Client: What is the target, and where does the binder sit?

The target is an archaeal DUF192 domain-containing protein from a Micrarchaeota archaeon: MIVENKRNGKKVTCEKACTPLSQIRGLMFRREVIPILFDFFRDDIHPIHSFFVPSAFYAIYISSSGEVVDKFRVVPSELHRQNSGPARYLLEIDEKRAAWFKKGDRVVLDARMENT

The starting design is a 93-residue helical minibinder: SEDELYDAFGDVFDEAEGLDDEEAFEAVQEAFQEVASAPGGRPSPAVVRRFEAALKRVLRSMRPYLSPEGRAALEIMLEKVDEPFEEVIRKLQ

Modelled complex:
């Protein structure tokens, strides 16, 4: 599953989180921050937490039209954080690759993910 | 070691990939919605404890899917869940 930024051509291969268990887990109990793409199936406010996530990561929220609507750093053991504007997707990613994305960027999600 | 423990935790989630306990999943979503919607961004200790309980319920639901090694790791995970939540509750004061 690939997220491509149209502004700079950067591509990120992601694990897909579209089931309840995968979304509950996220980065929980993972030693390294791996790219995970969440699909919430509708534009909305989607709060997240970082319990049992040992490393800081970046939350990049993407609308159903492929626009990056929010980007912020999450540290371990935050009770909750959330997007400020509606988004369907969330990319949880490491700091180095998070630098490839800015609010307002357009992204394309590879068709290997099935939308439901 | 800590690294080996996290590897074992990852294996627990892999073994339980087929888990389909809709009620347990809904309990987590509902409990976390209470956390996220709390007035002033400060949920009560009771709300945080309900979220912790809901997470533990999902973890326990994984048990039938696990190997003996996975079940041992799950017990350690359940023990480790309490500490971060008690720390957060203390900070909420």
């Amino acid at each position: 599953m690939i997220v491509e930024n149209k502004r700079n051509g950067k591509k990120v291969t992601c694990e897909k989180a579209c089931t309840p268990l995968s979304q509950i887990r996220g980065l929980m109990f993972r030693r390294e921050v791996i790219p995970i793409l969440f699909d919430f199936f509708r534009d909305d406010i989607h709060p997240i937490h970082s319990f049992f996530v040992p490393s800081a990561f970046y939350a990049i929220y993407i609308s159903s039209s492929g626009e990056v609507v929010d980007k912020f750093r999450v540290v371990p053991s935050e009770l909750h954080r959330q997007n400020s504007g509606p988004a369907r997707y969330l990319l949880e990613i490491d700091e180095k690759r998070a630098a490839w994305f800015k609010k307002g960027d357009r992204v394309v999600l590879d068709a290997r993910m099935e939308n439901t | 070691s800590e690294d080996e423990l996290y590897d074992a935790f990852g294996d627990v989630f892999d073994e339980a990939e087929g888990l389909d306990d809709e009620e347990a999943f809904e309990a987590v979503q509902e409990a976390f919605q209470e956390v996220a919607s709390a007035p002033g961004g400060r949920p009560s200790p009771a709300v945080v404890r309900r979220f912790e309980a809901a997470l533990k319920r999902v973890l326990r639901s994984m048990r039938p899917y696990l190997s003996p090694e996975g079940r041992a790791a799950l017990e350690i995970m359940l023990e480790k869940v309490d500490e971060p939540f008690e720390e957060v509750i203390r900070k909420l004061q």

Consultant: The site combines the target's helical P20, L21, I24 and R25 with loops carrying M28 to R31, P47 to H49, F51, F52, P54, S77, L79, H80 and Q82. Every structure and binding verdict here is computed, with no experiment behind it.

Client: Binder F51, in helix 3, touches target H49 and F51, while binder V88, in helix 4, touches target F51 and L79. What is the expected effect of F51W+V88T?

Consultant: It is expected to enhance binding, so this mutant becomes the parent, the design that further mutations build on. W51 adds target L79 to its partners, and T88 keeps valine's contacts. The larger ring plausibly covers more nonpolar surface, though the mutations aren't tested separately.

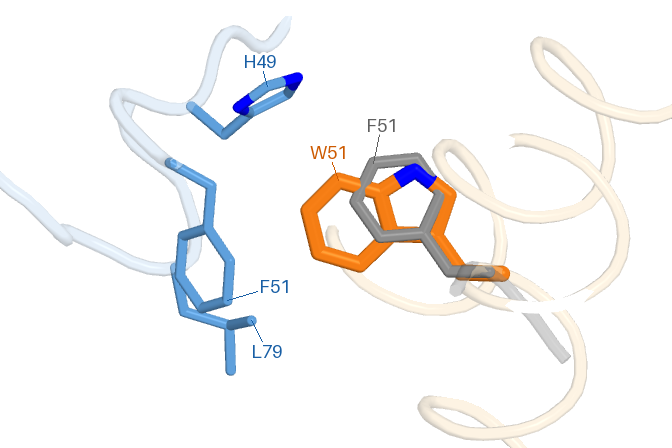
Binder F51W beside target H49, F51 and L79, with the old side chain gray, the new one orange and target residues blue. The close-ups each come from a single predicted structure, whose polar contacts are dashed; the text goes by what most predictions agree on, which may be fewer bonds.

Client: Binder A16 grazes target L21, and binder L55 grazes target I24 and F52. Is A16Y+L55R a worse binder than the parent?

Consultant: Yes, it is predicted to bind far worse, with no reliable placement on the target. Tyrosine's bulk or arginine's charge may be hard to accommodate near these hydrophobic residues.

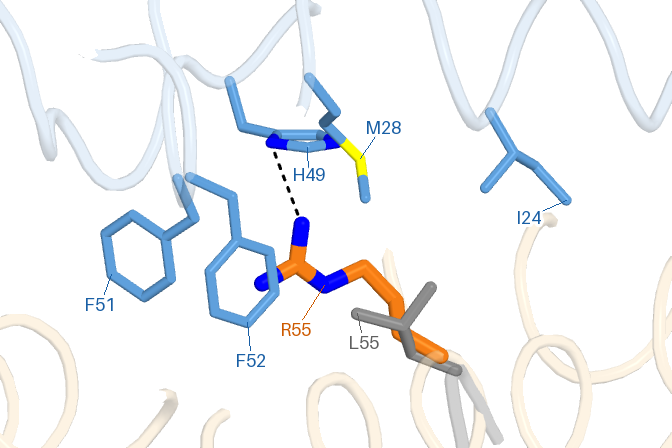
Binder L55R with target I24, M28, H49, F51 and F52.

Client: Quick question: does A36L+E69A improve binding? Binder A36, in helix 2, rests against target P47 and H80, while binder E69 has no lasting target partner.

Consultant: No, predicted binding falls sharply. L36 touches only P47, A69 stays out of contact, and binder V35 loses target L79. Leucine may crowd helix 2, but this mutant alone can't assign blame.

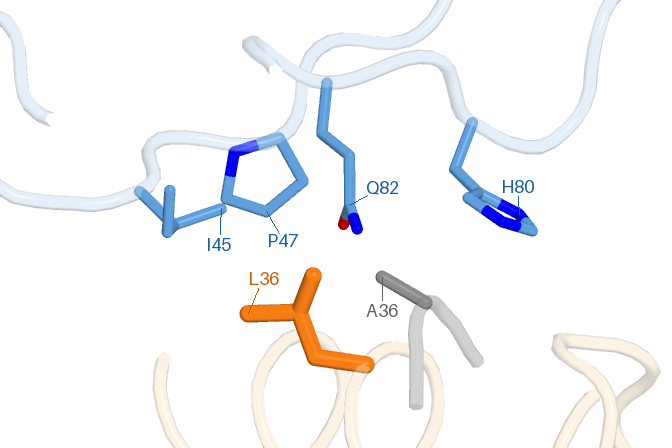
Binder A36L with target I45, P47, H80 and Q82.

Client: What should I expect from A36Q+M77F? It changes that same alanine and binder M77, which meets target F29 from helix 4.

Consultant: Expect greatly diminished binding. Q36 still reaches target P47 and H80, and F77 touches target F52 as well as F29. Either larger side chain might strain the fit despite that added contact.

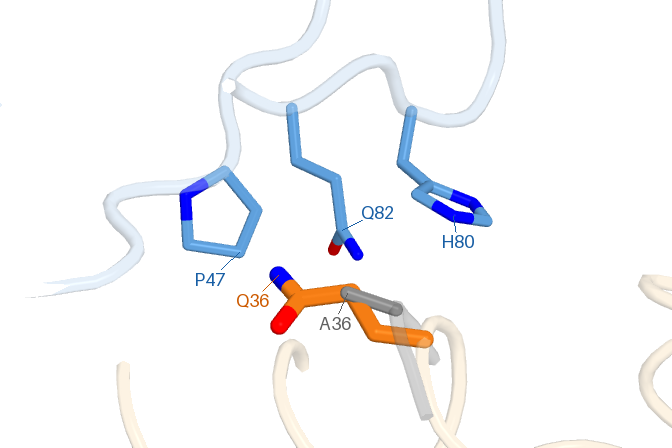
Binder A36Q with target P47, H80 and Q82.

Client: Is A36L alone, replacing the alanine against target P47 and H80, worse than the parent?

Consultant: Yes, it is predicted to bind worse, although both contacts remain. Leucine therefore carries a cost of its own, perhaps through crowding. The drop is steeper with E69A included, which the contacts don't clearly explain.

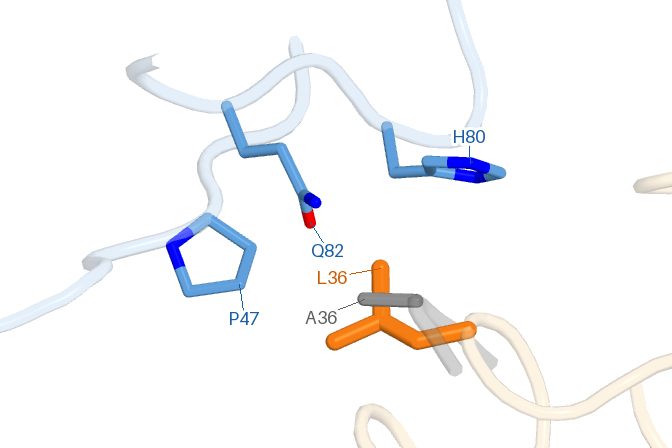
Binder A36L with target P47, H80 and Q82.

Client: Does A16H+F85M help? Binder A16 skims target L21, and binder F85, in helix 4, lies against target F51 and F52.

Consultant: No, modelled binding goes down. H16 still only skims L21, M85 loses F52, and binder P84 loses both phenylalanines. Contacts gained elsewhere, including a salt bridge from binder D14 to target R25, don't compensate. Removing a ring may loosen this aromatic cluster, though H16 could contribute.

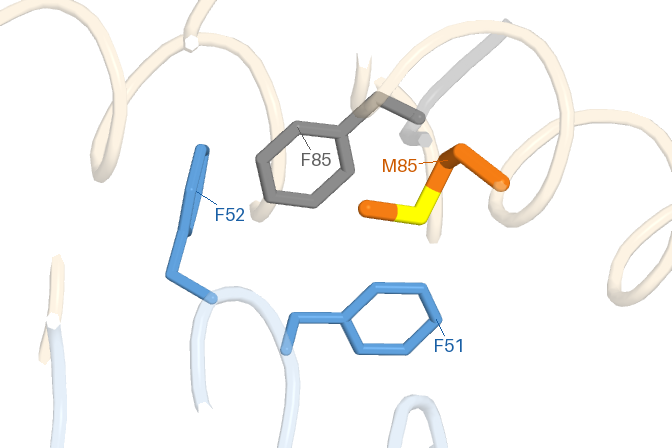
Binder F85M with target F51 and F52.

Client: In helix 1, binder D7 forms a salt bridge with target R31, and binder F13 touches target L21, R25 and F29. What is the expected effect of D7E+F13I?

Consultant: It is expected to diminish binding. E7 keeps the charge but loses the bridge, I13 loses L21, and binder Y6 loses R31, although binder D14 pairs with target R25. Isoleucine may be too short to span phenylalanine's patch, but either mutation could be responsible.

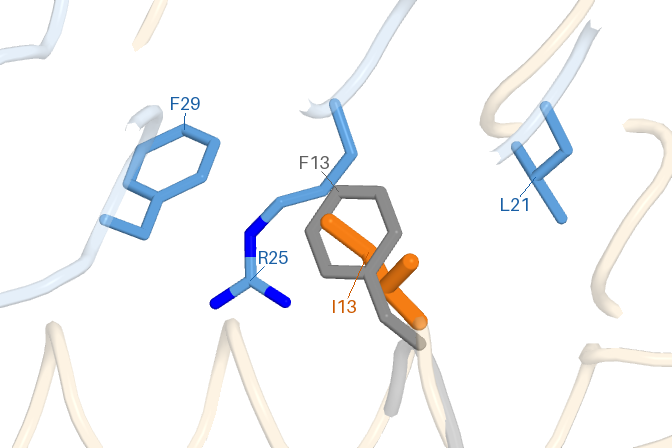
Binder F13I with target L21, R25 and F29.

Client: Is F13V+V81L worse than the parent? It changes that same phenylalanine and binder V81, which contacts target F52.

Consultant: Yes, far worse in the prediction. V13 retains only target L21, while L81 stays against F52. Binder F9 picks up target R25, and binder D3 loses target R31. This again suggests that position 13 needs a broad side chain, although V81L may share the blame.

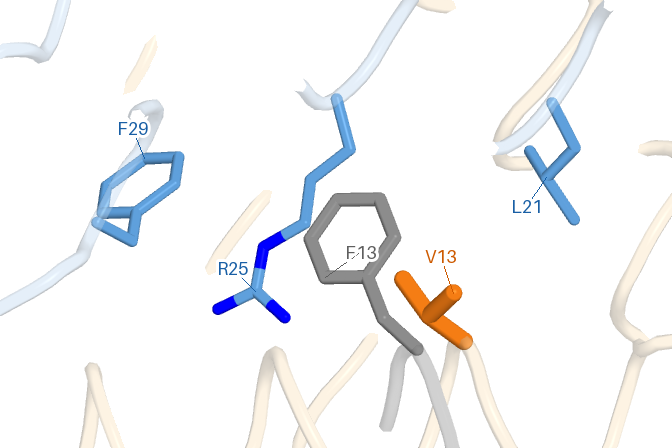
Binder F13V with target L21, R25 and F29.

Client: Binder D3, early in helix 1, brushes against target R31. Does D3V strengthen binding?

Consultant: No, predicted binding stays about the same. Valine also touches R31, so this contact apparently doesn't require a negative charge.

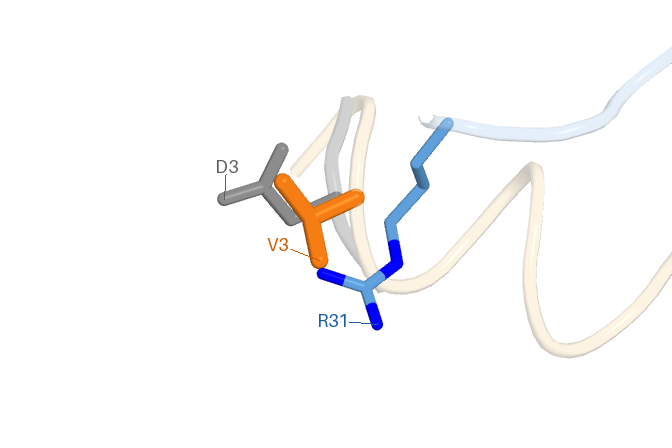
Binder D3V with target R31.

Client: What is expected of A36F, which puts a ring where alanine meets target P47 and H80?

Consultant: Weaker binding is expected. F36 keeps both partners, but binder Y6 loses target P54 and the binder's D7 bridge to target R31 disappears. The bulk may shift the binder enough to disturb helix 1.

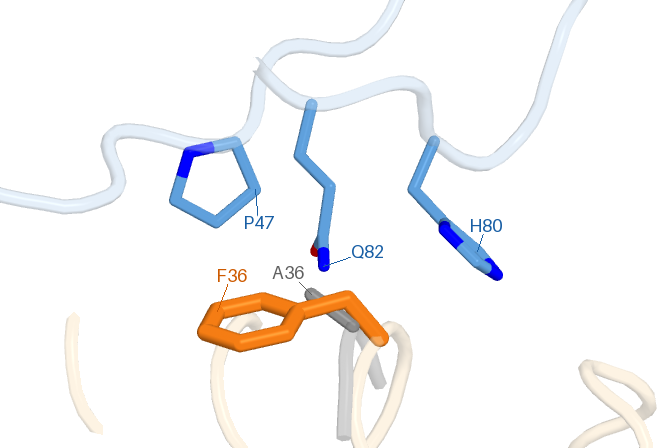
Binder A36F with target P47, H80 and Q82.

Client: Does A36M, a flexible replacement for that alanine beside target P47 and H80, bind worse than the parent?

Consultant: Yes, it is modelled to bind worse. Both contacts persist, but binder Y6 again loses target P54. Leucine, phenylalanine and methionine each fall short alone, which suggests limited room whatever the shape.

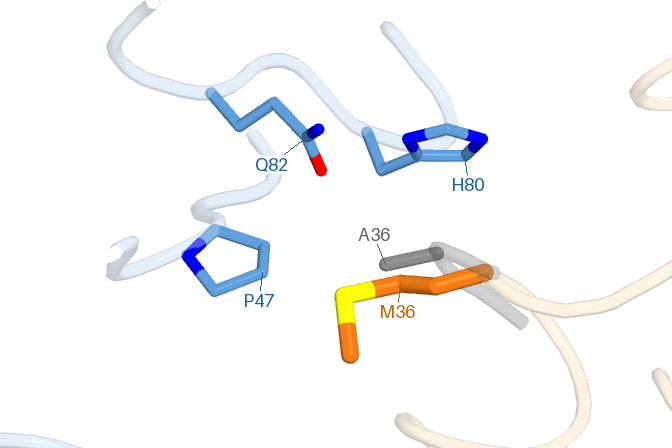
Binder A36M with target P47, H80 and Q82.

Client: Back at binder D3, which touches target R31, does D3E improve binding?

Consultant: No, computed binding is essentially unchanged, even though E3 adds a salt bridge to R31. An ion pair that is probably exposed to water may gain little over the hydration it gives up.

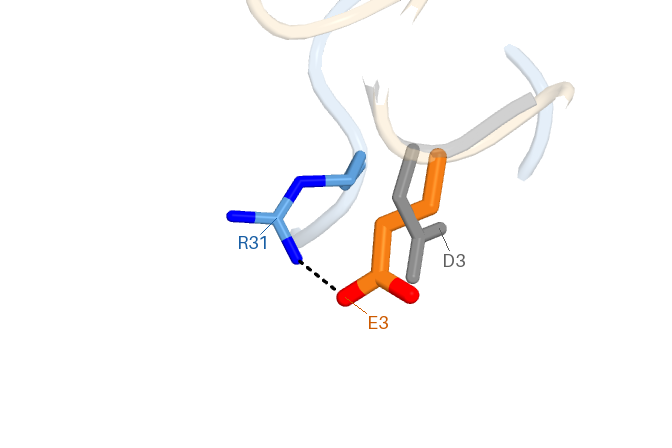
Binder D3E with target R31.

Client: Binder P84, in helix 4, sits against target F51 and F52. What is the expected effect of P84K?

Consultant: It is expected to enhance binding, and this mutant becomes the parent. K84 keeps both contacts and hydrogen-bonds to target S77, although binder T88 loses target L79. Lysine's carbon chain can lie along the rings while its tip reaches a polar partner. Removing proline may also favor the helix.

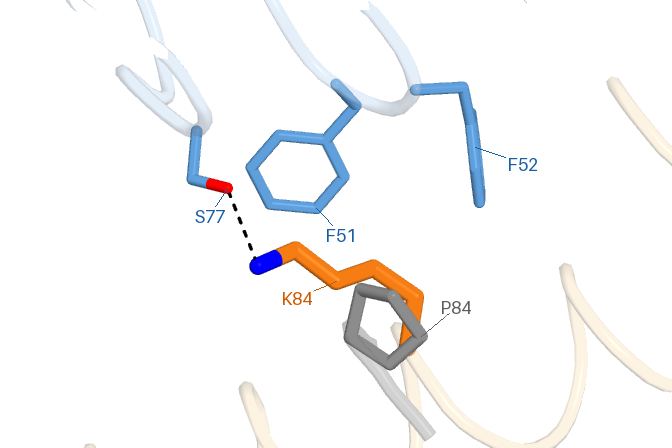
Binder P84K with target F51, F52 and S77.

Client: Binder V58, in helix 3, touches target I24. Is V58A worse than this parent?

Consultant: No, it is predicted to bind about the same, so the parent keeps valine. A58 loses I24 and binder F13 loses target L21, but binder E22 gains target P20 and L21, including a hydrogen bond to the L21 backbone. These changes may offset one another.

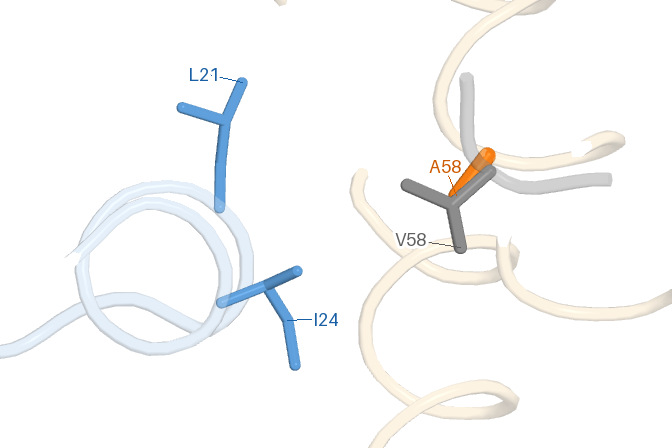
Binder V58A with target L21 and I24.

Client: Does V28H+L59F raise binding? Binder V28, in helix 2, touches target I24, and binder L59, in helix 3, has no consistent target contact.

Consultant: Yes, predicted binding goes up, and both mutations pass into the parent. H28 stays against I24, F59 reaches target M28 and F29, and binder T88 regains target L79. The new phenyl ring may fill a hydrophobic gap, though the credit belongs to the pair.

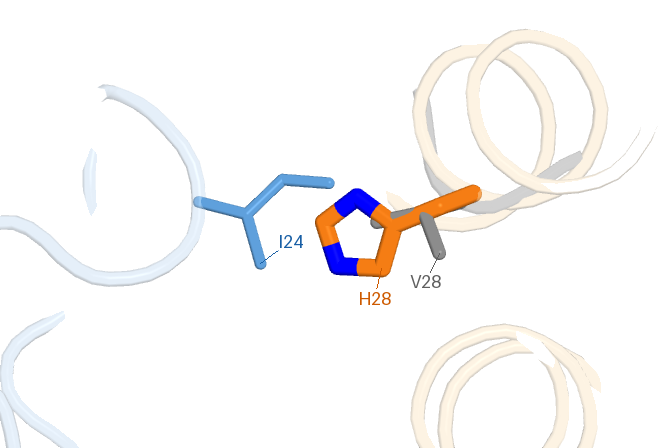
Binder V28H with target I24.

Client: Binder F13 now touches target L21 and R25, while binder K84 meets target F51, F52 and S77. What should F13M+K84N do?

Consultant: It is expected to diminish binding greatly. M13 keeps only R25, and N84 keeps only F52, losing the S77 hydrogen bond. Other contacts shift in both directions. Asparagine probably lacks lysine's reach and methionine lacks phenylalanine's flat face, but their costs can't be separated.

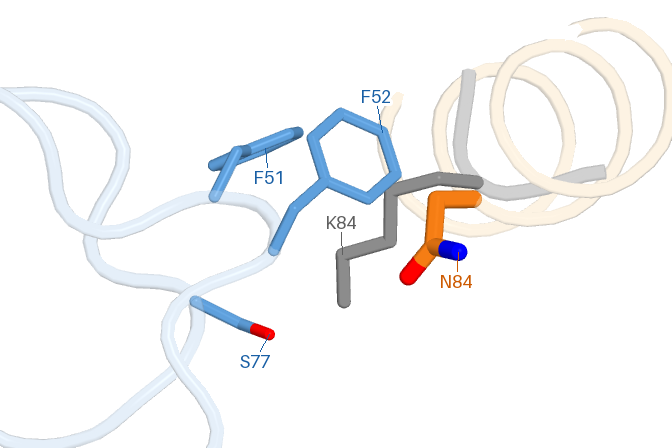
Binder K84N with target F51, F52 and S77.

Client: Is D7Y+F9I worse than the parent? Binder D7 bridges to target R31, and binder F9 lies against target F29.

Consultant: No, modelled binding is about equal, and the parent stays. Y7 hydrogen-bonds to R31 and I9 keeps F29, while binder D3 loses R31. Neither that salt bridge nor the ring at position 9 seems essential.

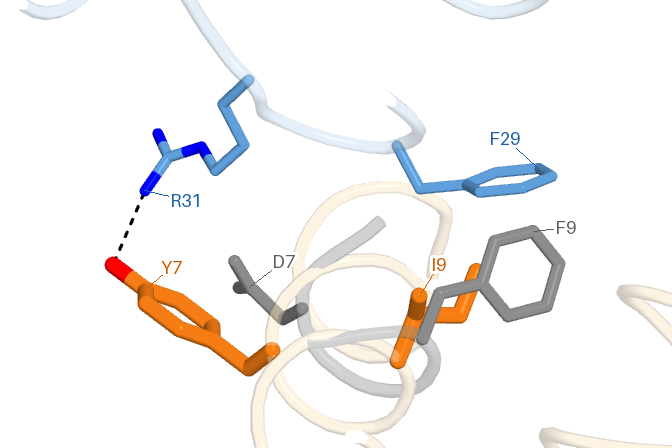
Binder F9I and D7Y with target F29 and R31.

Client: Does D7W+F85Y improve binding? Binder D7 pairs with target R31, and binder F85 currently touches target F51.

Consultant: No, predicted binding stays about the same. W7 has no lasting target contact, while Y85 touches both F51 and F52. Binder L55 and K80 gain target M28 and F29 respectively, but binder W51 and T88 lose target L79. Keeping a ring at position 85 may help the gains balance the losses.

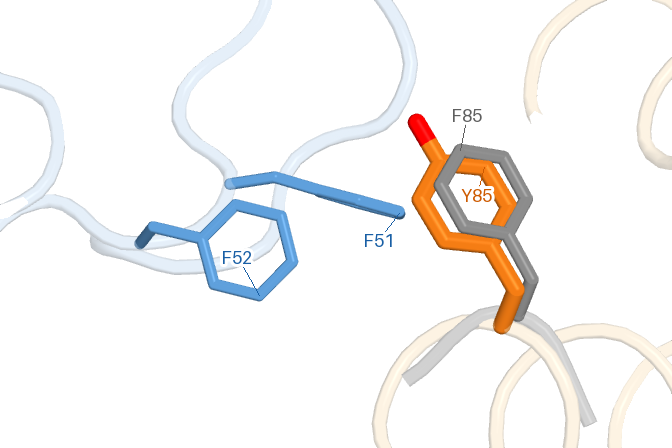
Binder F85Y with target F51 and F52.

Client: Which design is best overall?

Consultant: It is the parent carrying V28H+F51W+L59F+P84K+V88T, predicted to bind far better than the starting design, with a confidently modelled interface: SEDELYDAFGDVFDEAEGLDDEEAFEAHQEAFQEVASAPGGRPSPAVVRRWEAALKRVFRSMRPYLSPEGRAALEIMLEKVDEKFEETIRKLQ

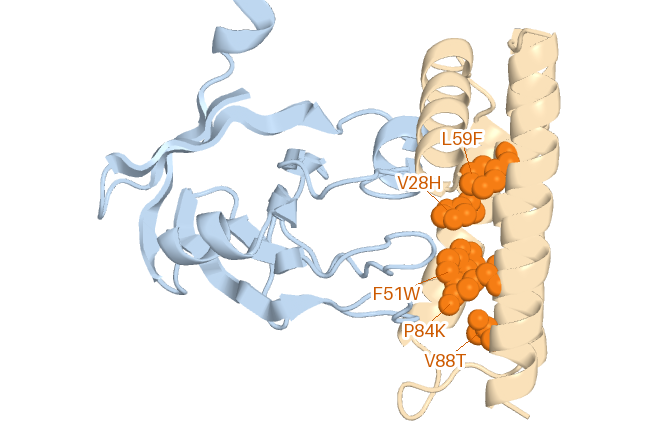
The whole final complex, with the target pale blue, the binder pale orange and side chains that differ from the start as orange spheres.

Client: So what does this target want from a binder?

Consultant: The predictions favor broad aromatic coverage. That means binder W51 against target H49, F51 and L79, binder F59 against target M28 and F29, binder F13 against target L21 and R25, and a ring at position 85 beside target F51. These preferences come from paired mutations, as do H28 and T88, so individual contributions remain uncertain. Binder Y6, F25 and F32 also make wide contact but are never varied.

The clearest single-mutation evidence favors lysine at binder position 84, long enough to cross target F51 and F52 and reach S77, and a small alanine at position 36, facing target P47 and H80. Binder positions 3 and 7 appear tolerant, and an extra salt bridge to target R31 brings no predicted gain. The predictions argue against enlarging position 36 and, less directly, against removing the ring at 13 or 85, shortening K84, or introducing A16Y+L55R beside the target's hydrophobic residues.